The starting design was a 125-residue nanobody that sat against a helical stretch and adjoining loop of an antibiotic biosynthesis monooxygenase from Pseudomonadota. All structures and binding effects were computed rather than measured.

Target: MSAALKRPRRPRHPETDPEGGTMLGIIATLTIKPGTNAAFEETMGKLAAAVRAGEPGNKLYALHKTDDANVYVMLERYDDQAALDAHRASPHFKDLGRKLGDYLAARPQVQVMQEV

Starting design: QVQLQESGGGLVQAGGSLRLSCAASGGKFSHYEMGWFRQAPGKEREFVAASDAFGRSTYYADSVRGRFTISRDNAKNTVYLEMNSLKPEDTAVYYCAADPPLGYGIEDGKNIDFWGQGTQVTVSS

Co-folded model of the target and the binder:
């Protein structure tokens, strides 16, 4: 007999994973040095173009302004973990990421989410 | 092209202290997150500590929090690991790492641009 008090149930894994796995969503929050907006947007635009051209597993990669002029949000979607791993390892991400040091004021805050 | 060279390792008694240094050359040091990892015999390489590129935050593995301190000196292109209250469990090869500040943090050890050659730290009981 189970104990009278049970821990909350964890989500079950499917008996068999669907072909293609589960998609991932990402919210990345980027805080920039004041006054660097135009150059930052240009650099991120080049990155977004490279992602769309070179990453078939990416399904969304879009930079957004927020109410704070120094804060942006990138919205991203990937087919699966392998697609995200490919993005993280890609030359275009690493090359353009190195340029972001001129614009960023803090480590980007990244939230990785699993689609239900 | 960043090259990383660790120094300061050695043999120390339990409860003792060591200071590791990692000198970076090449690249723009201020554009990198810097970190320390370690690998004990027969174990996977594990995260120890990181210093962000912005001078704002440091991060530590739970096993070393309160005993180890990471710091960096951008003028000298050097990152340090001050290790106090050393335990035999801290025995490992310690590696310096550098990676652009891409949001995933250096902590997971994935896709790290540059690694040093490592320096041995041995803590005797």
């Amino acid at each position: 007999m189970s104990a009278a008090l049970k821990r909350p149930r964890r989500p079950r894994h499917p008996e068999t994973d669907p072909e293609g796995g589960t998609m991932l969503g990402i919210i990345a929050t980027l805080t920039i040095k004041p006054g660097t907006n135009a150059a930052f947007e240009e650099t991120m635009g080049k990155l977004a173009a490279a992602v769309r051209a070179g990453e078939p597993g990416n399904k969304l990669y879009a930079l957004h302004k927020t109410d704070d002029a120094n804060v942006y949000v990138m919205l991203e979607r990937y087919d699966d973990q392998a697609a995200l791993d490919a993005h993280r390892a890609s030359p275009h991400f690493k090359d353009l990421g190195r340029k972001l040091g001129d614009y960023l004021a803090a480590r980007p805050q990244v939230q990785v989410m699993q689609e239900v | 092209q960043v090259q990383l060279q660790e120094s300061g390792g050695g043999l120390v008694q339990a409860g003792g202290s060591l200071r590791l240094s990692c000198a970076a050359s090449g690249g723009k040091f201020s554009h990198y997150e810097m970190g320390w990892f370690r690998q004990a015999p027969g174990k996977e390489r594990e995260f120890v500590a990181a210093s962000d590129a912005f001078g704002r935050s440091t991060y530590y593995a739970d096993s070393v929090r309160g005993r180890f301190t990471i710091s960096r000196d951008n003028a000298k292109n050097t990152v340090y690991l001050e290790m106090n209250s050393l335990k035999p469990e801290d025995t490992a090869v310690y590696y310096c790492a550098a990676d652009p500040p891409l949001g995933y943090g250096i902590e997971d050890g994935k896709n790290i641009d540059f690694w040093g050659q490592g320096t041995q730290v041995t803590v005797s009981s």

Numbering ran sequentially along each chain, without an antibody scheme. Acidic binder residues met the target's basic ones: D99 paired with K94, D113 with K94 and R98, D108 with R88, and E33 and E107 with R107. Binder K28 and H31 engaged target D102. Binder F54 covered the target loop from L104 to R107, while binder L102 and Y104 rested against target F93.

## Variant 1: R56A/I106E/D113Y

The R56A/I106E/D113Y variant was predicted to perform far worse than the starting design. It had no reliable pose. The changes removed an arginine hydrogen-bonded to the backbone of target A105, added an acid near target R107, and replaced the partner of target K94 and R98 with a bulky ring. Their effects could not be separated.

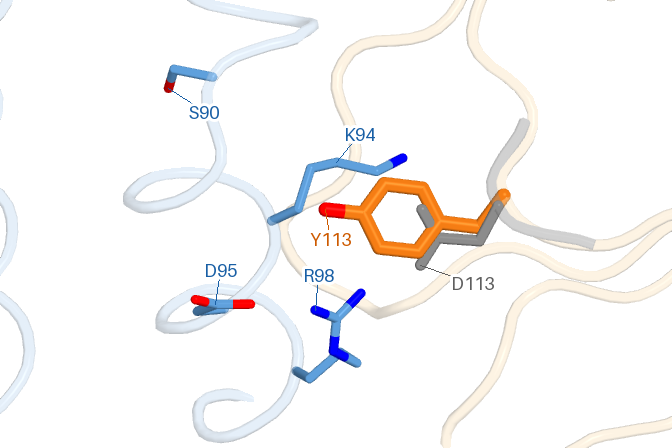
D113Y is laid onto the earlier pose near target K94 and R98, with the old side chain gray, the new orange and target residues blue. Each close-up shows one of several predicted models, with close polar atoms joined by dashes; the description keeps to bonds found in a majority of the models.

## Variant 2: F54K/P101G/Y104K

F54K/P101G/Y104K severely compromised predicted affinity, and no convincing complex emerged. Lysines replaced rings that had lain against target R107 and R88, plausibly exchanging packing for repulsion, while glycine may have loosened CDR3.

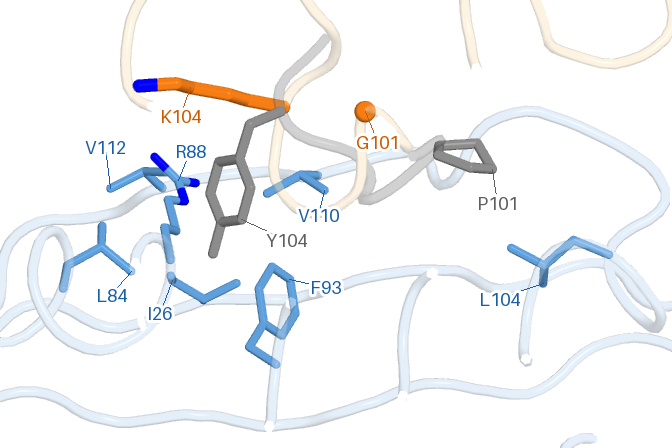
Y104K and P101G are shown with target R88, F93 and V110.

## Variant 3: L102W/E107P

In the L102W/E107P variant, modelled recognition was much poorer, and the binder's placement was uncertain. Tryptophan may have been too large for the leucine's place beside target F93, and proline could not keep the salt bridge to target R107.

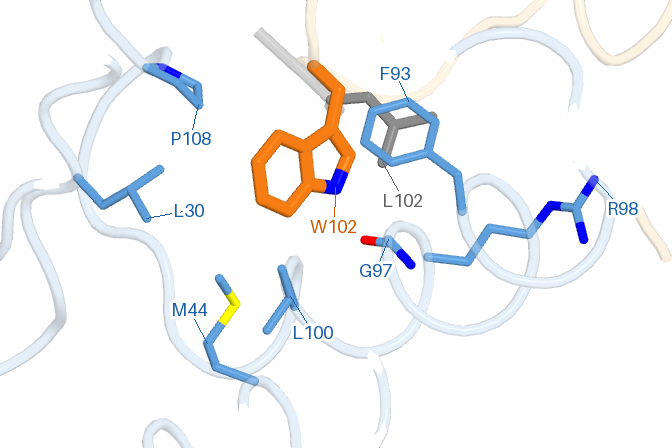
L102W is shown with target F93, G97 and L100.

## Variant 4: E33D/L102I/D108E

With E33D/L102I/D108E, the binder was predicted to bind more avidly, and this became the running best. D33 kept the salt bridge to target R107, whereas E108 lost the one to target R88. The branched I102 stayed on target F93 and G97, left K94 and reached L100 and P108. Binder Y104 traded packing on target F93 and V110 for a hydrogen bond to D85. A better hydrophobic fit was plausible, but no change was isolated.

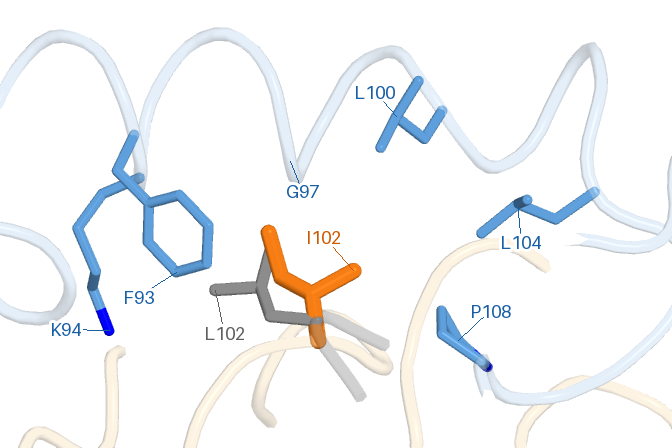
L102I is shown with target F93, L100 and P108.

## Variant 5: G103K

With G103K present, the binder's hold was expected to loosen sharply. Glycine had only grazed target R88 and F93; lysine lay against F93 and formed a salt bridge with target E76. However, binder D99 lost target K94 and binder Y104 lost target D85, suggesting that accommodating the long side chain cost more than it returned.

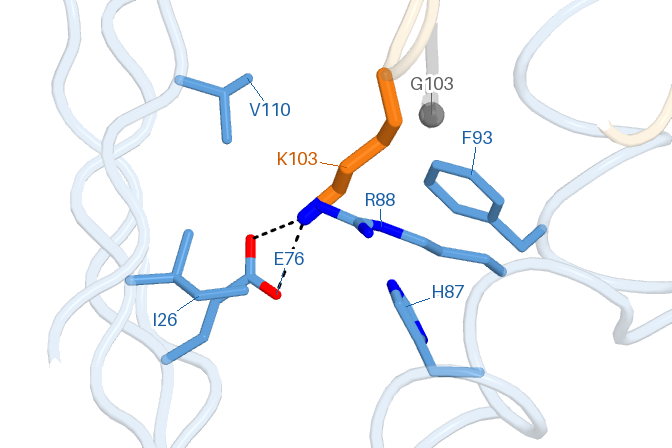
G103K is shown with target E76, R88 and F93.

## Variant 6: H31R/R56V/I102L

H31R/R56V/I102L was computed to bind more loosely than the running best. R31 formed a salt bridge with target D102 but lacked the histidine's hydrogen bond to the backbone of target R98. V56 gave up target A105 and A106, while L102 kept the isoleucine's partners. The cost could not be assigned to one change.

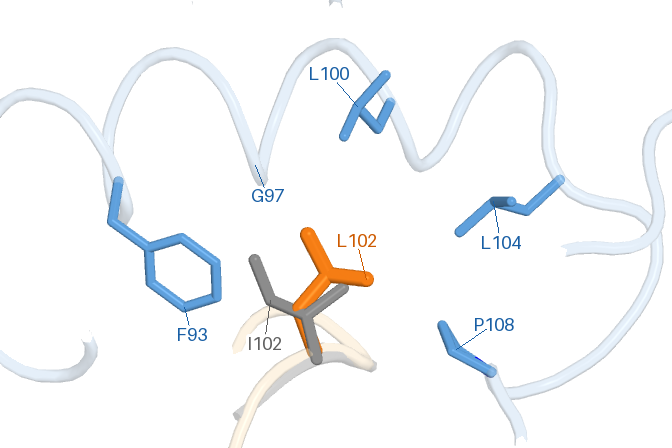
I102L is shown with target F93, G97, L100 and P108.

## Variant 7: P100G

The P100G variant was predicted to perform better than the running best and replaced it. Proline had rested on target G97 and R98. Glycine hardly reached R98, but binder P101 took over both contacts and binder H31 also settled against R98. Added backbone freedom may have let these neighbours seat more closely.

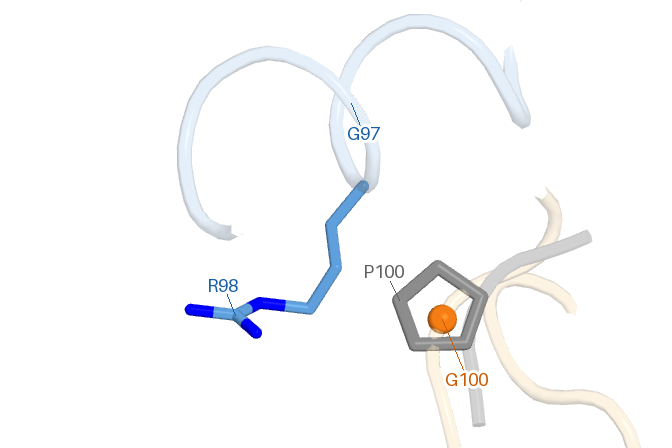
P100G is shown with target G97 and R98.

## Variant 8: D113R

D113R greatly reduced predicted affinity. Salt bridges to target K94 and R98 gave way to one with target D95, and the new positive charge lay close to R98. Repulsion probably outweighed the new pairing.

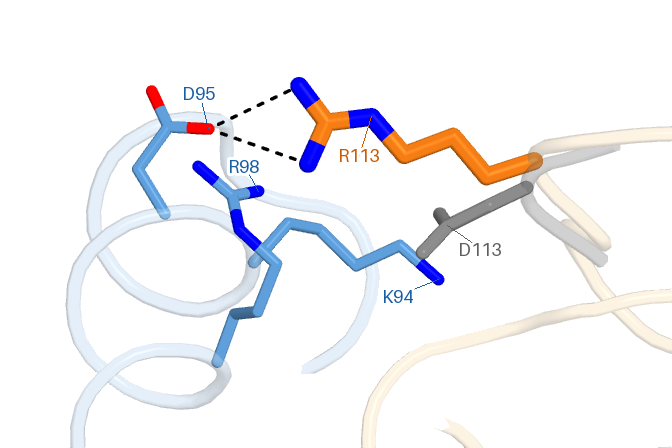
D113R is shown with target K94, D95 and R98.

## Variant 9: F54H/D99E

In the F54H/D99E variant, computed recognition was far poorer. The smaller, more polar H54 stayed on target L104 to A106 but lost R107. E99 lost target K94 despite keeping its charge, and the pose shifted. Side-chain shape and length may have mattered at either site.

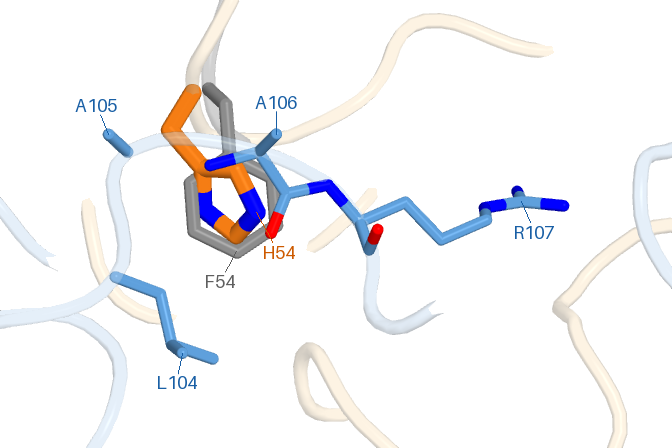
F54H is shown with target L104, A105, A106 and R107.

## Variant 10: I102L/Y104P

With I102L/Y104P, the binder was expected to bind much less avidly. L102 touched target L100 in place of P108. P104 still met target R88 but lacked the tyrosine's hydrogen bond to target D85, and may also have strained CDR3.

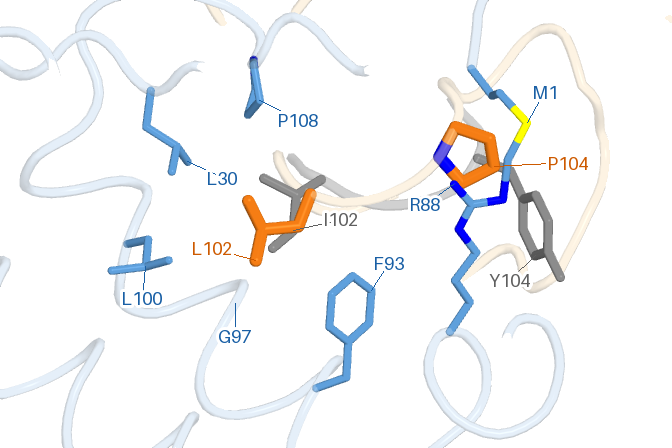
I102L and Y104P are shown with target R88, F93 and L100.

## Variant 11: G100R/N111G

With G100R/N111G present, the predicted hold weakened greatly, leaving no dependable pose. Arginine may have been repelled by target R98, and glycine may have unsettled a segment that had touched target A89 and hydrogen-bonded through its backbone to target K94.

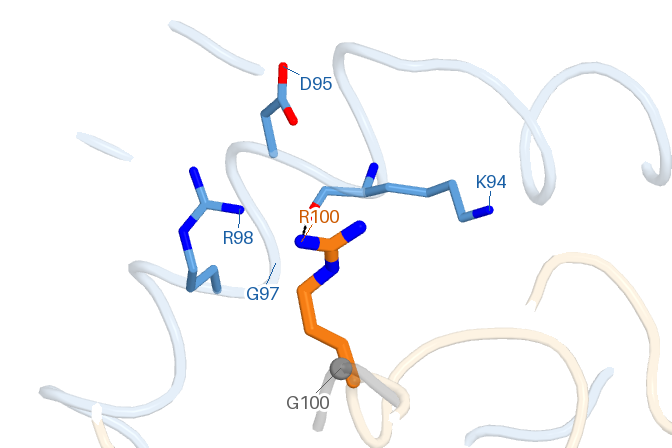
G100R is shown with target K94, D95 and R98.

## Variant 12: Y32G/I102T/G103D

Y32G/I102T/G103D was modelled as a far looser binder than the running best, and could not be placed with confidence. It removed the ring lying on target R98 and put polar groups near target F93, both plausible costs to packing.

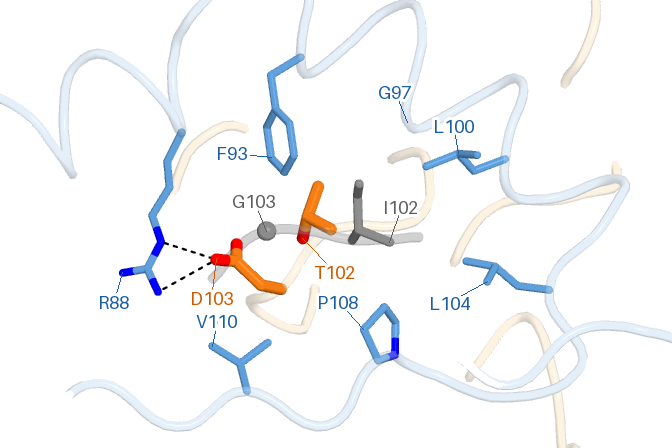
I102T and G103D are shown with target R88, F93 and P108.

## Variant 13: D113S

The D113S variant was predicted to perform on par with the running best and was not carried forward. Serine replaced the salt bridges to target K94 and R98 with a hydrogen bond to K94. The negative charge thus appeared dispensable, although arginine had been poorly tolerated.

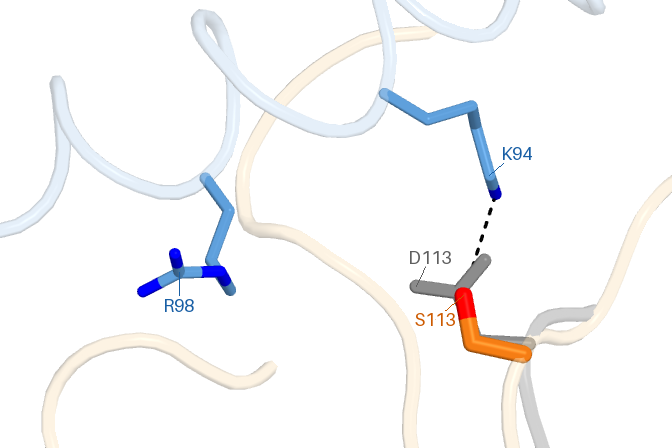
D113S is shown with target K94 and R98.

## Variant 14: D99N

D99N compromised predicted affinity. The salt bridge to target K94 became a hydrogen bond, binder R56 lost its hydrogen bond to target A105, and binder Y59 left target R107. Because asparagine is close to aspartate in size, the charge probably mattered here.

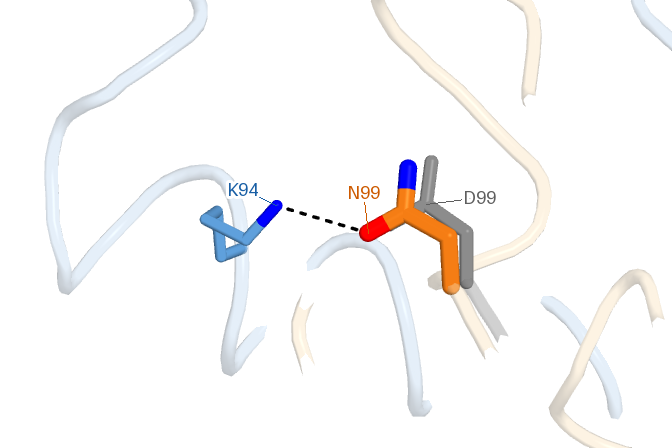
D99N is shown with target K94.

## Variant 15: H31R/N111T

In the H31R/N111T variant, predicted recognition was better, making it the running best. R31 exchanged the histidine's hydrogen bonds for a salt bridge with target D102 and lay along target R98 and K99. T111 kept the asparagine's contacts, while binder R56 lost its hydrogen bond to target A105. The new charge pair may have helped, but H31R had also appeared in the poorer variant 6 and was never tried alone.

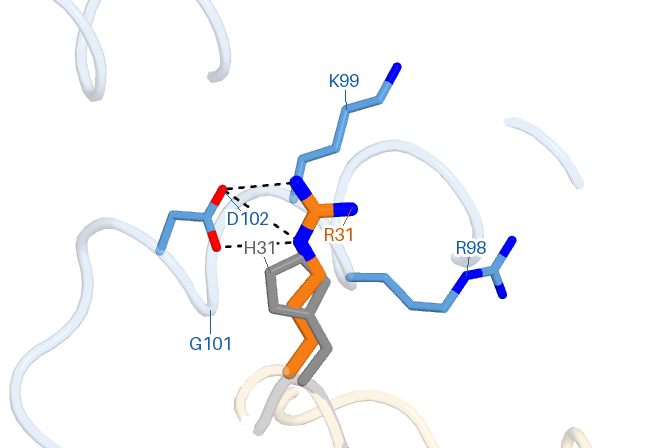
H31R is shown with target R98, K99 and D102.

## Variant 16: G100P

With G100P, the binder was predicted to bind far less avidly. Like glycine, the restored proline only brushed target R98, but binder R31 lost its packing on target R98 and K99, and binder R56 left target A106. Despite new packing by binder T111 and D113, rigidity here again seemed to hinder other contacts.

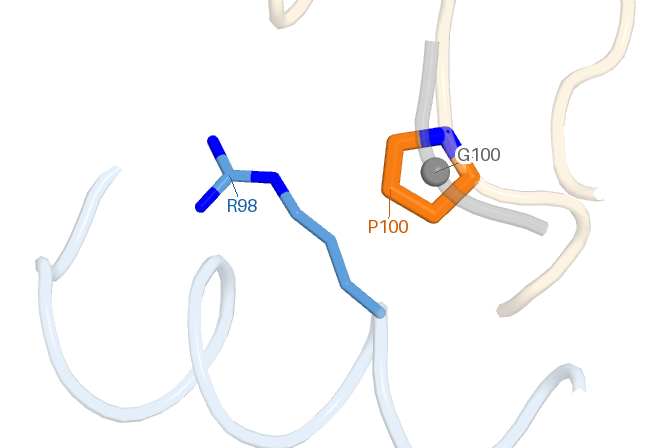
G100P is shown with target R98.

## Variant 17: Y32A/Y59K

With Y32A/Y59K present, the computed hold loosened greatly. The tyrosines had lain against target R98 and R107, respectively, and neither replacement made a lasting contact. Aromatic rings pack well against arginine, so either loss could have contributed.

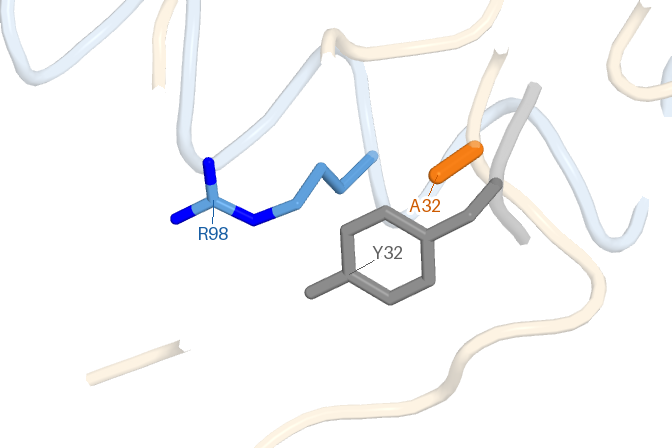
Y32A is shown with target R98.

## The resulting interface

The overall best was variant 15, which carried H31R/E33D/P100G/L102I/D108E/N111T. It was predicted to bind far better than the starting design, with a confidently modelled interface.

Final design: QVQLQESGGGLVQAGGSLRLSCAASGGKFSRYDMGWFRQAPGKEREFVAASDAFGRSTYYADSVRGRFTISRDNAKNTVYLEMNSLKPEDTAVYYCAADGPIGYGIEEGKTIDFWGQGTQVTVSS

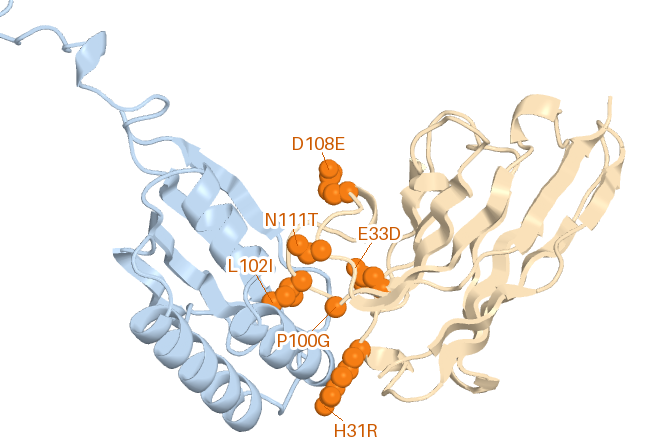
The final complex is shown with the target pale blue, the binder pale orange and the changed side chains as orange spheres.

The predictions favored a binder that met this largely basic surface with both acids and aromatic rings. Binder D99 paired with target K94, and binder D33 and E107 with target R107, whereas position 113 accepted either aspartate or serine. The binder's rings at 32, 54, 59 and 104 lay against target arginines, with Y104 also hydrogen-bonding to target D85. Positive charge suited binder positions 28 and 31, opposite target D102. In CDR3, the favored arrangement had glycine at 100, the only improvement isolated as a single change, followed by proline, a medium-sized hydrophobic residue against target F93, and glycine at 103.

The predictions argued against proline at binder position 100, lysine at 103, arginine at 113 and loss of charge at 99. They also disfavored every variant that replaced an interface tyrosine or phenylalanine, although those changes always came with others.